Scientist: The target is a bacterial TTHB210-like domain-containing protein: MSSRSFLTAAAAALALGLGAPAAQAAGASALKAPPAAPYKAVSSLVKLPDFIPGLGQLFVDPATLPAGPFLGYDHDGRLVNTTYMIPLALMKPDMHLNDLKVPAGAKVDHVDIMYNAGHPGVEEPHIHIVLWNVPAAQESRVAK

The starting antibody Fv, numbered sequentially along each chain, is: VH: QVQLQESGPGLVKPSQTLSLTCSFSGFSLIADKKSIGWIRQPSGKGLEWLAYIDYDDNEAYNPSLKSRLTISKDTSKNQVSLKITSVTAADTAVYFCARIRSFFYRYWGQGTLVTVSS VL: DIQMTQSTSSLSASVGDRVTITCRASQRISLSVAWYQQKPGKAVKLLIYYASVLQSGVPSRFSGSGSGTDYTLTISSLQQEDFATYFCQQGTWESSTFGQGTKLEIK

Computed backbone of the complex, before any changes:
Amino acid sequence: MSSRSFLTAAAAALALGLGAPAAQAAGASALKAPPAAPYKAVSSLVKLPDFIPGLGQLFVDPATLPAGPFLGYDHDGRLVNTTYMIPLALMKPDMHLNDLKVPAGAKVDHVDIMYNAGHPGVEEPHIHIVLWNVPAAQESRVAK
Amino acid sequence: QVQLQESGPGLVKPSQTLSLTCSFSGFSLIADKKSIGWIRQPSGKGLEWLAYIDYDDNEAYNPSLKSRLTISKDTSKNQVSLKITSVTAADTAVYFCARIRSFFYRYWGQGTLVTVSS
Amino acid sequence: DIQMTQSTSSLSASVGDRVTITCRASQRISLSVAWYQQKPGKAVKLLIYYASVLQSGVPSRFSGSGSGTDYTLTISSLQQEDFATYFCQQGTWESSTFGQGTKLEIK
């Protein structure tokens, strides 16, 4: 009891003394929102909701448009999908879409392919290739 | 057929505001989900993008000119307008409006010359 | 901003020649590239979009290719009506940038 009064019964002072700077955490991984530059929230670039039901909060590096990848995050800021967008005008005989990557530390659990006739920012027909980084049961984390 | 035509003052004095209008036909900005952009070309020089506005009121501006530019639309008149404040001789150019789909300027007006001179 | 550079300002060629015009992006980009034709007294015309897709009504002698930082417009057999100035362009949701132009002249 007595040493706690001198050594900080405020264990917070002792814990703060042991809390050396975590310099290695300065670069947050893309597994948590927000991803590092040059990624930007899609809602800051086009007039779309910040959270898109079915995909989450989306981020993209604008230089990778139209294709992406788009990083989708749930309400807790955790990565749930990586989406590529491919305009139909590019779909020619012998076209290949190779090496679609996800952020380091993520995996592809399953893939959904969806047709979109157009939306703000890309008004022509295109395909969304949704690489889910979580099991199908967890897609509900971005449903609403 | 899709047509766009620019109109402007021809001659503007330094420090004044330049006002340009793009009148278009053959489509509806809202119903057809289109965008209009402005591009200029100084004599003997390349093309410089200025701004766009889309059917859903998204706007973007050339960062080097943003503080002087205002784009607006009047969908009841099929018009898009651009204002450039505090003009100088460097703003002398042919001004074009063009319809955008996604990232690209598919249909262009013929252009209108604006000269900034005292 | 992403800059587009057309290092050749002027090019001389004869009818029937194969002509290649180049454009370089200041950083890697993902096919949001177009090519335009400008003639005196005529409206600017879109030729190629998404780097390689031919715009409707454009003759098949025009083609586009490229990836990363390097993009090209090719005219496979030059016609009299093809003497013009050609511009490349890239676009994002934030901005759009044009190259300086390449004037194609009769040799």

Colleague: Every structure and binding outcome here is a prediction, with no measurement behind it.

Scientist: Is a gain, a loss or no change predicted from heavy-chain D56A with light-chain E94D?

Colleague: Essentially no change, so the starting sequence remains the parent. In CDR-H2, alanine rests against target Lys47 as aspartate did. In CDR-L3, the shorter Asp94 keeps the salt bridge to target Lys40 and the contact with Leu45, but no longer reaches Pro62. Keeping that negative charge may help explain the tolerance.

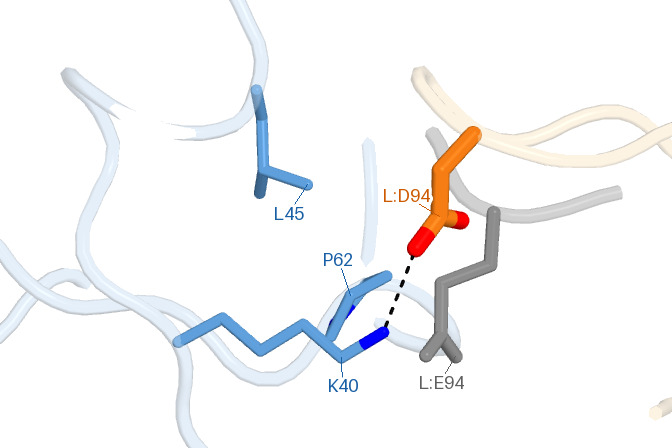
Light-chain E94D, with the old side chain in gray, the new one in orange, and target Lys40, Leu45 and Pro62 in blue. Dashes in these pictures mark polar contacts in a single prediction; the text counts only contacts that most of the models share.

Scientist: How would you summarise the predicted effect of heavy-chain D56N?

Colleague: Enhanced binding, and this design becomes the parent sequence. Where aspartate only lay against target Lys47, the neutral amide forms a hydrogen bond to its backbone. Target Glu124 also trades a hydrogen bond with heavy-chain Ser102 for a salt bridge with heavy-chain Arg101. The benefit could come from the new contacts or from removing the charge.

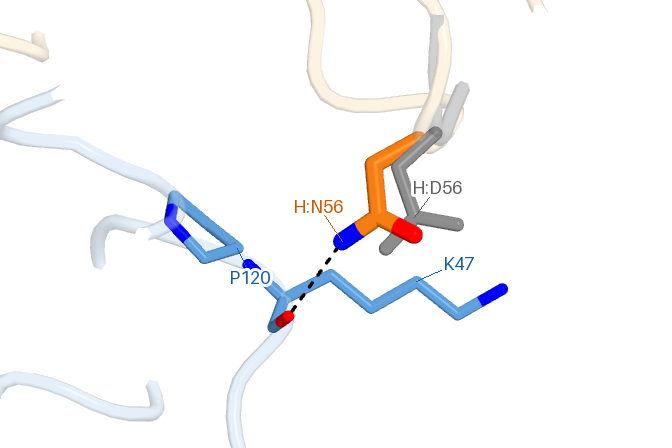
Heavy-chain D56N beside target Lys47 and Pro120.

Scientist: With heavy-chain N58G/S102K, would the modelled complex be more or less stable?

Colleague: Far less stable. In the parent, Asn58 of CDR-H2 touches target Val46 and bonds to the Lys47 backbone, while Ser102 of CDR-H3 grazes target Glu123 and Glu124. No reliable pose emerges for this design. Glycine removes the amide, and lysine may be too long despite its complementary charge, but their effects cannot be separated.

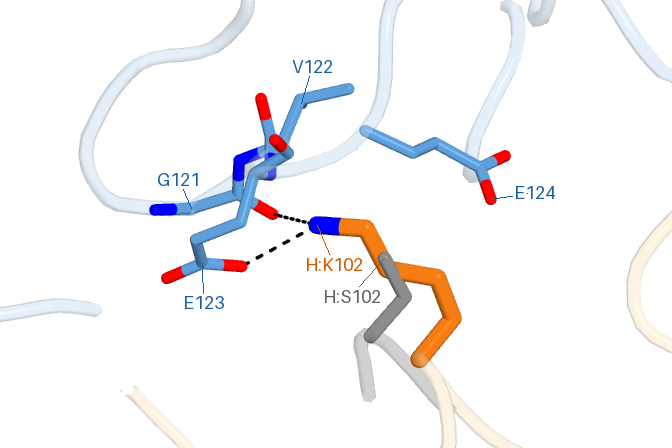
Heavy-chain S102K with the target loop from Gly121 to Glu124.

Scientist: Does light-chain Y50V/S52W retain, exceed or fall short of the parent's predicted binding?

Colleague: It falls far short. In CDR-L2, Tyr50 spreads across target Pro66, Pro87, Leu90 and Glu124, while Ser52 only brushes Leu90. The new design cannot be placed with confidence. Valine probably covers much less than the aromatic ring, and tryptophan may crowd the edge of the site.

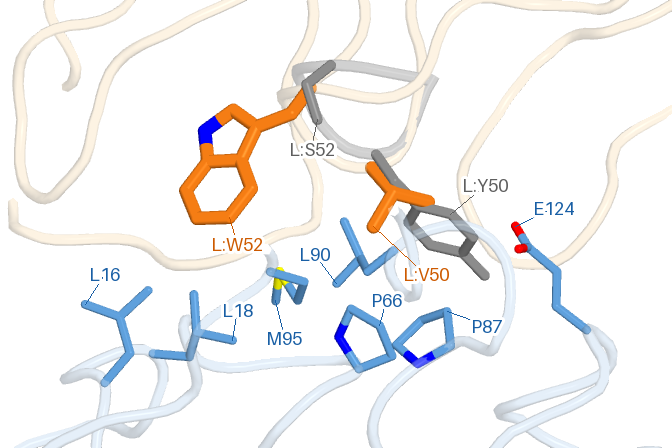
Light-chain Y50V/S52W near target Pro66, Pro87, Leu90 and Glu124.

Scientist: Is heavy-chain N58L expected to weaken the interaction?

Colleague: Yes, it is. Leucine keeps the contact with target Val46 but cannot replace asparagine's hydrogen bond to the Lys47 backbone. The pose shifts, and heavy-chain Asn56 loses its bond to that backbone too. New contacts elsewhere do not compensate, which suggests that a polar group at position 58 helps seat CDR-H2.

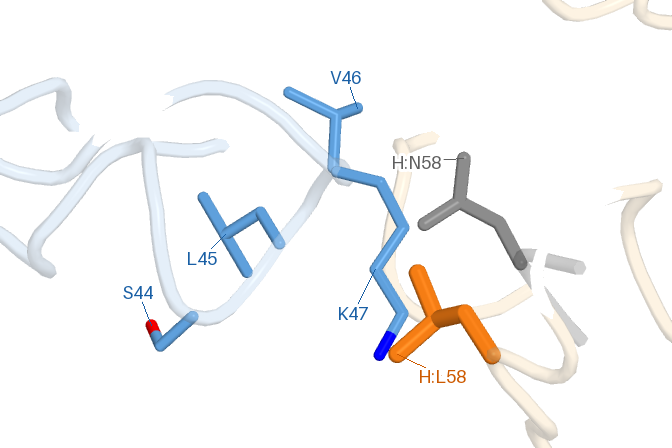
Heavy-chain N58L alongside target Ser44, Leu45, Val46 and Lys47.

Scientist: What is the prediction for heavy-chain N56I/N58L: gain, loss or no change?

Colleague: A loss. Ile56 lies against target Lys47 and Leu58 against Val46, but the hydrogen bonds that the asparagines made to the Lys47 backbone are gone. N58L is unfavorable by itself, so it could account for this result without any harm from isoleucine.

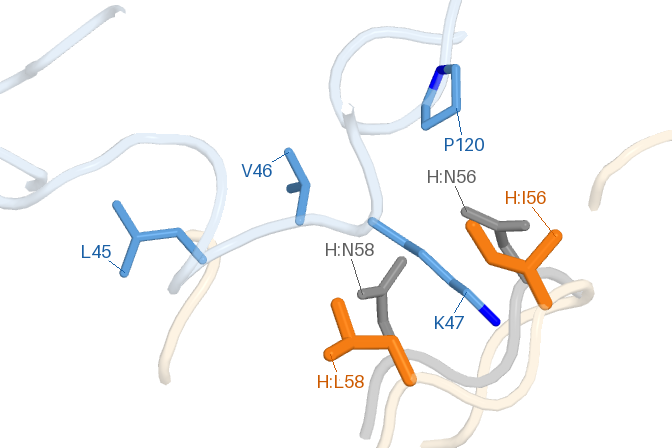
Heavy-chain N56I/N58L with target Leu45, Val46, Lys47 and Pro120.

Scientist: What is the computed consequence of heavy-chain N56I alone?

Colleague: Binding is about unaltered, and the parent keeps Asn56. Isoleucine gives up the backbone hydrogen bond and instead makes nonpolar contact with target Lys47 and Pro120. That bond therefore seems replaceable, which points to position 58 as the sensitive member of the previous pair.

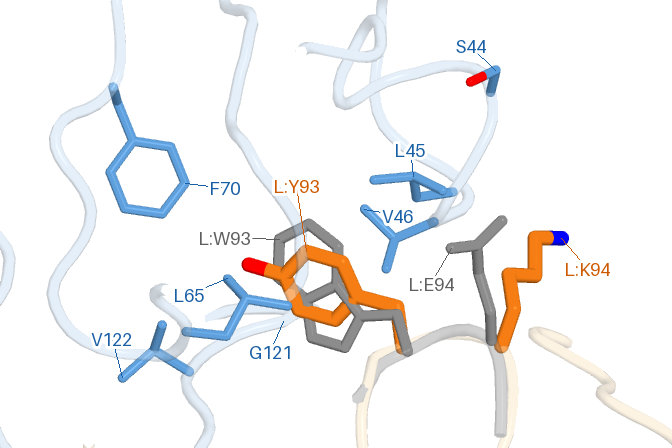
Light-chain W93Y/E94K.

Scientist: And the order of these designs?

Colleague: Light-chain W93Y/E94K comes just before heavy-chain N56I, and both are made from the same parent.

Scientist: If light-chain W93Y/E94K goes in, is the predicted complex more or less stable?

Colleague: Less stable. In CDR-L3, Trp93 nestles among target Val42, Leu45, Val46 and Leu65 and bonds to the Gly121 backbone. Tyrosine keeps much of that packing but loses Val42 and the hydrogen bond. Lys94 still touches target Leu45, but reversing the charge removes the salt bridge to Lys40. Either substitution could be responsible.

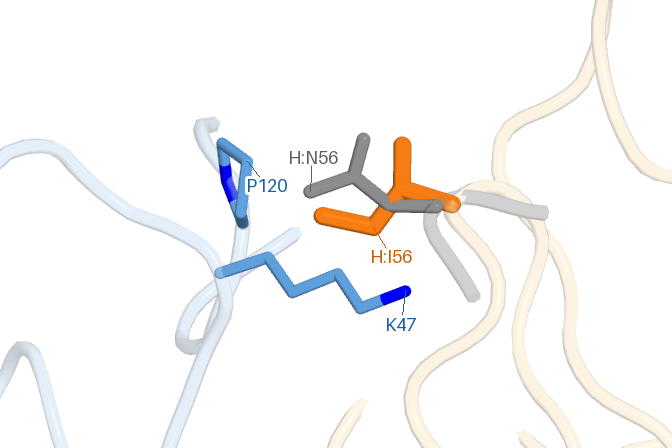
Heavy-chain N56I next to target Lys47 and Pro120.

Scientist: Is heavy-chain N56A with light-chain A51V computed to match, exceed or fall short of the parent?

Colleague: It roughly matches it, and neither substitution is kept. Ala56 exchanges the bond to target Lys47 for contact with Pro120, while heavy-chain Ser35 and Ser102 gain hydrogen bonds to target Glu123. Light-chain position 51 has no persistent target contact either way. Again, position 56 appears to accept different uncharged residues.

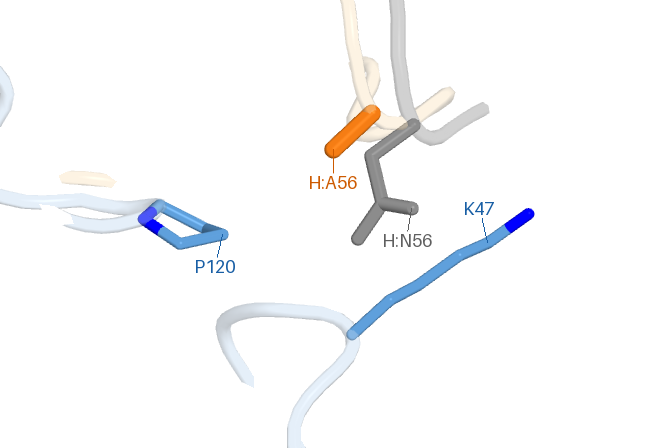
Heavy-chain N56A with target Lys47 and Pro120.

Scientist: Does light-chain S32I weaken the modelled interaction?

Colleague: Yes, greatly. Ser32 in CDR-L1 only skims target Leu65, whereas isoleucine presses against Leu65 and Pro66. However, light-chain Leu31 loses contact with target Pro66 and Leu90, and heavy-chain Arg101 loses its salt bridge to Glu124. The branched side chain may be too bulky here, gaining contact at the expense of other residues.

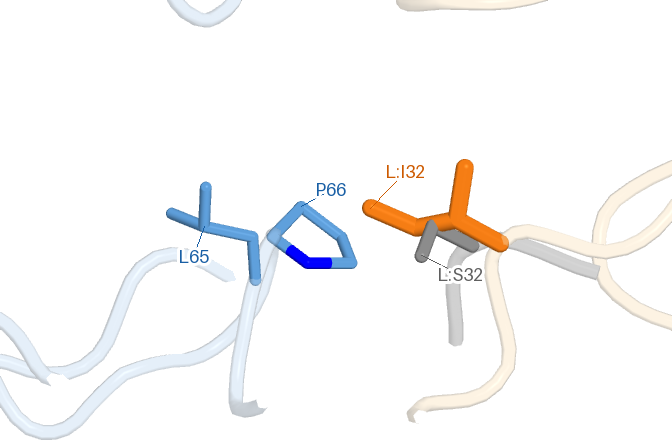
Light-chain S32I beside target Leu65 and Pro66.

Scientist: Should we expect a gain, a loss or no change from light-chain S30G/G91S?

Colleague: A predicted gain, and both substitutions enter the parent sequence. Ser30 in CDR-L1 rested on target Thr64; glycine instead makes a backbone-to-backbone hydrogen bond with Ala63. Light-chain Ser32 also bonds to the target's Leu65 backbone. Glycine's flexibility may let the loops pair more closely. Ser91 in CDR-L3 has no lasting target contact, but it could contribute indirectly.

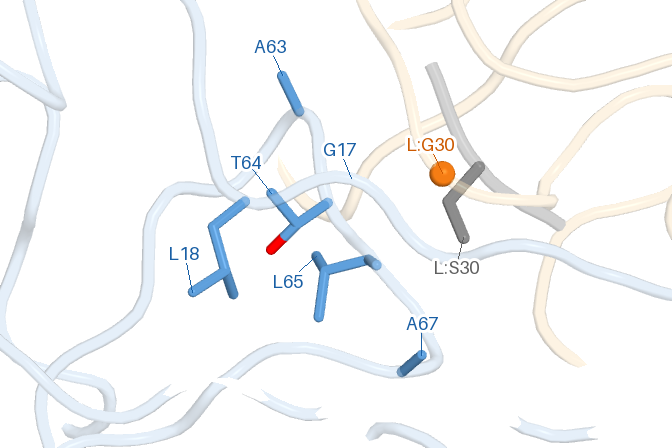
Light-chain S30G near target Ala63, Thr64 and Leu65.

Scientist: How would you sum up predicted binding for light-chain R28L/V53L?

Colleague: Reduced. Arg28 in CDR-L1 lightly touches target Gly17 and Ala63, while leucine meets Gln24 instead. In CDR-L2, Leu53 keeps valine's contacts with target Ala89 and Leu90 and adds Lys92. Yet light-chain Tyr49 loses target Ala89, and light-chain Ser32 loses its backbone pairing with Leu65. Either substitution might disturb how the light chain sits.

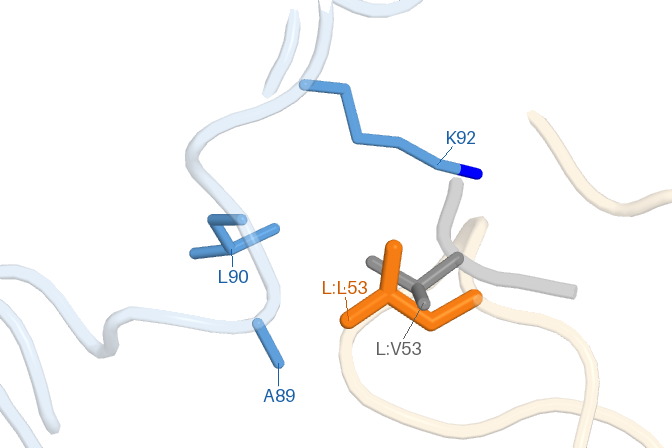
Light-chain V53L with target Ala89, Leu90 and Lys92.

Scientist: Would heavy-chain S102R with light-chain V53I make the computed complex more or less stable?

Colleague: Less stable. In this parent, Ser102 bonds to target Glu124 and the Glu123 backbone, whereas arginine makes only glancing contact with Glu124. A small hydroxyl seems to suit this acidic loop better than a long, positive side chain. Ile53 also trades target Ala89 for Lys92, and light-chain Ser32 again loses its backbone pairing, so the cause may be shared.

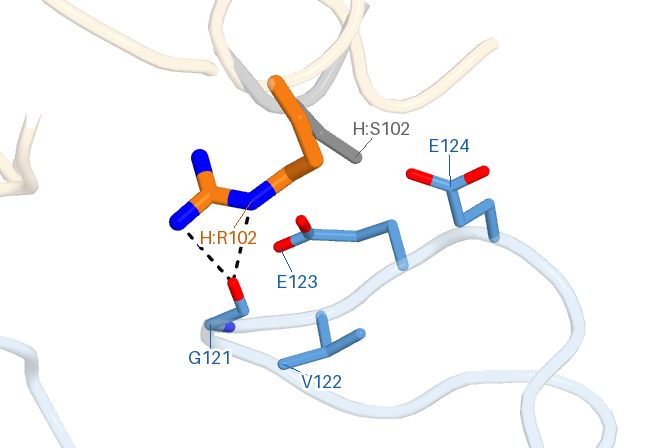
Heavy-chain S102R beside target Gly121, Val122, Glu123 and Glu124.

Scientist: Does heavy-chain N56T/I100K retain, exceed or fall short of the parent's modelled binding?

Colleague: It exceeds it and becomes the parent sequence. Thr56 replaces the backbone hydrogen bond with packing against target Lys47 and Pro120. Heavy-chain Asn58 gains a bond to the target's Leu45 backbone, light-chain Leu31 pairs with the Leu65 backbone, and heavy-chain Asp54 is no longer close to the like-charged target Glu123. Position 100 in CDR-H3 makes no consistent target contact before or after, and neither substitution can be credited alone.

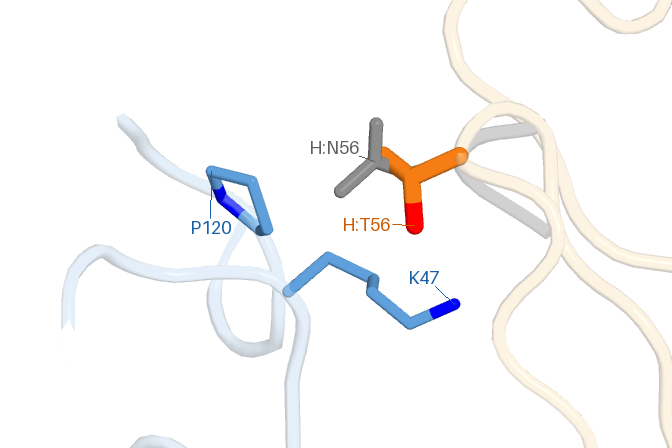
Heavy-chain N56T near target Lys47 and Pro120.

Scientist: Is heavy-chain S102L with light-chain V53Y predicted to weaken binding?

Colleague: Yes, severely, and the resulting pose is too uncertain to read. Leucine lacks the hydroxyl that helps Ser102 bond to target Glu123 and Glu124. Tyrosine may also be too large for the place where Val53 meets target Ala89 and Leu90.

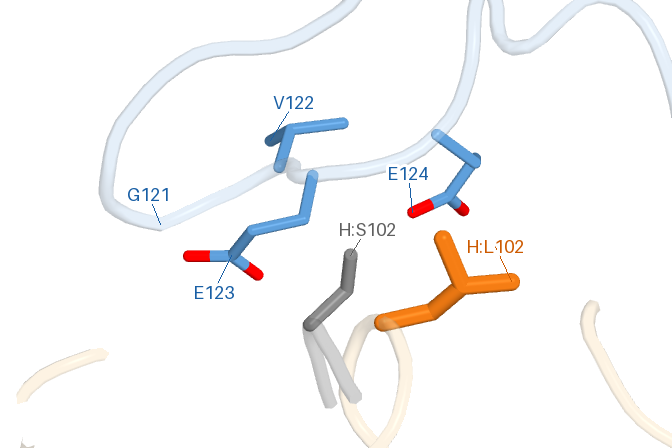
Heavy-chain S102L, overlaid on the parent's pose, with target Gly121 through Glu124.

Scientist: Gain, loss or no change in the prediction for light-chain L31Q?

Colleague: No real change, so leucine stays. Glutamine loses the side-chain contact with target Leu90 but preserves the backbone hydrogen bond to Leu65. This CDR-L1 position probably contributes mainly through its backbone.

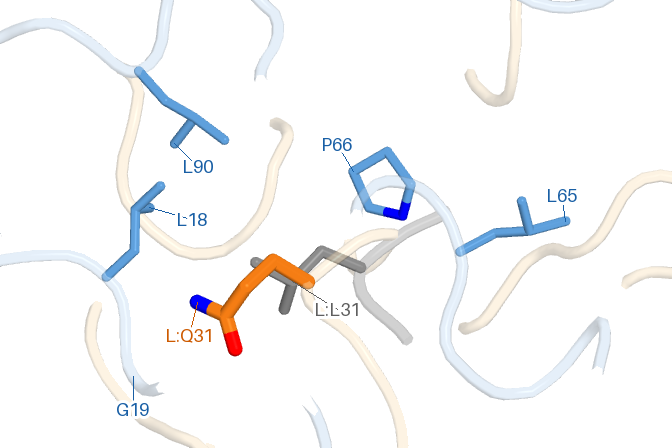
Light-chain L31Q among target Leu65, Pro66 and Leu90.

Scientist: Which design comes out best overall?

Colleague: The one with heavy-chain D56T/I100K and light-chain S30G/G91S relative to the start. It is predicted to bind far better than the starting antibody, with a confidently modelled interface. Its sequence is: VH: QVQLQESGPGLVKPSQTLSLTCSFSGFSLIADKKSIGWIRQPSGKGLEWLAYIDYTDNEAYNPSLKSRLTISKDTSKNQVSLKITSVTAADTAVYFCARKRSFFYRYWGQGTLVTVSS VL: DIQMTQSTSSLSASVGDRVTITCRASQRIGLSVAWYQQKPGKAVKLLIYYASVLQSGVPSRFSGSGSGTDYTLTISSLQQEDFATYFCQQSTWESSTFGQGTKLEIK

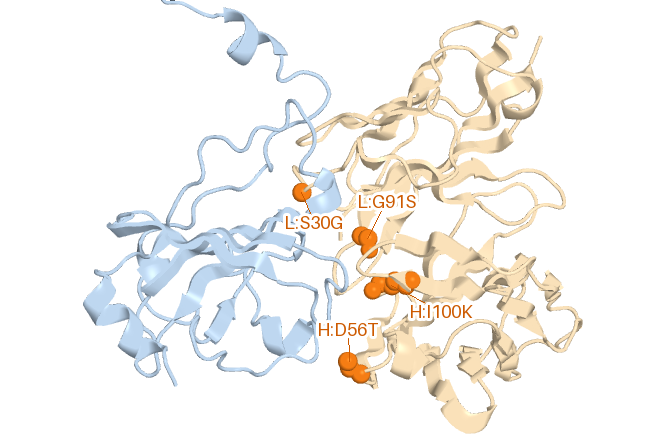
The whole final complex, with the target in pale blue, the binder in pale orange and the side chains that differ from the start as orange spheres.

Scientist: So what does this target want from a binder?

Colleague: The predictions favor aromatic side chains on its nonpolar patches: light-chain Trp93 among target Val42, Leu45, Val46 and Phe70, light-chain Tyr50 across Pro66, Pro87 and Leu90, and heavy-chain Phe103 against Leu65, Pro66 and Val122. They also favor an acidic residue at light-chain 94 opposite target Lys40, and a compact valine at light-chain 53.

Along the target's backbone and loops, small or polar residues fare best. Light-chain Gly30 and Ser32 pair with target Ala63 and Leu65, heavy-chain Asn58 bonds to Leu45, and heavy-chain Ser102 engages Glu123 and Glu124. Heavy-chain 56 accepts several uncharged residues, with threonine in the best design.

The clearest things to avoid are isoleucine's bulk at light-chain 32 and loss of the amide at heavy-chain 58. Paired substitutions also argue, less directly, against enlarging heavy-chain 102 or light-chain 53, shrinking light-chain Tyr50 or Trp93, and reversing the charge at light-chain 94.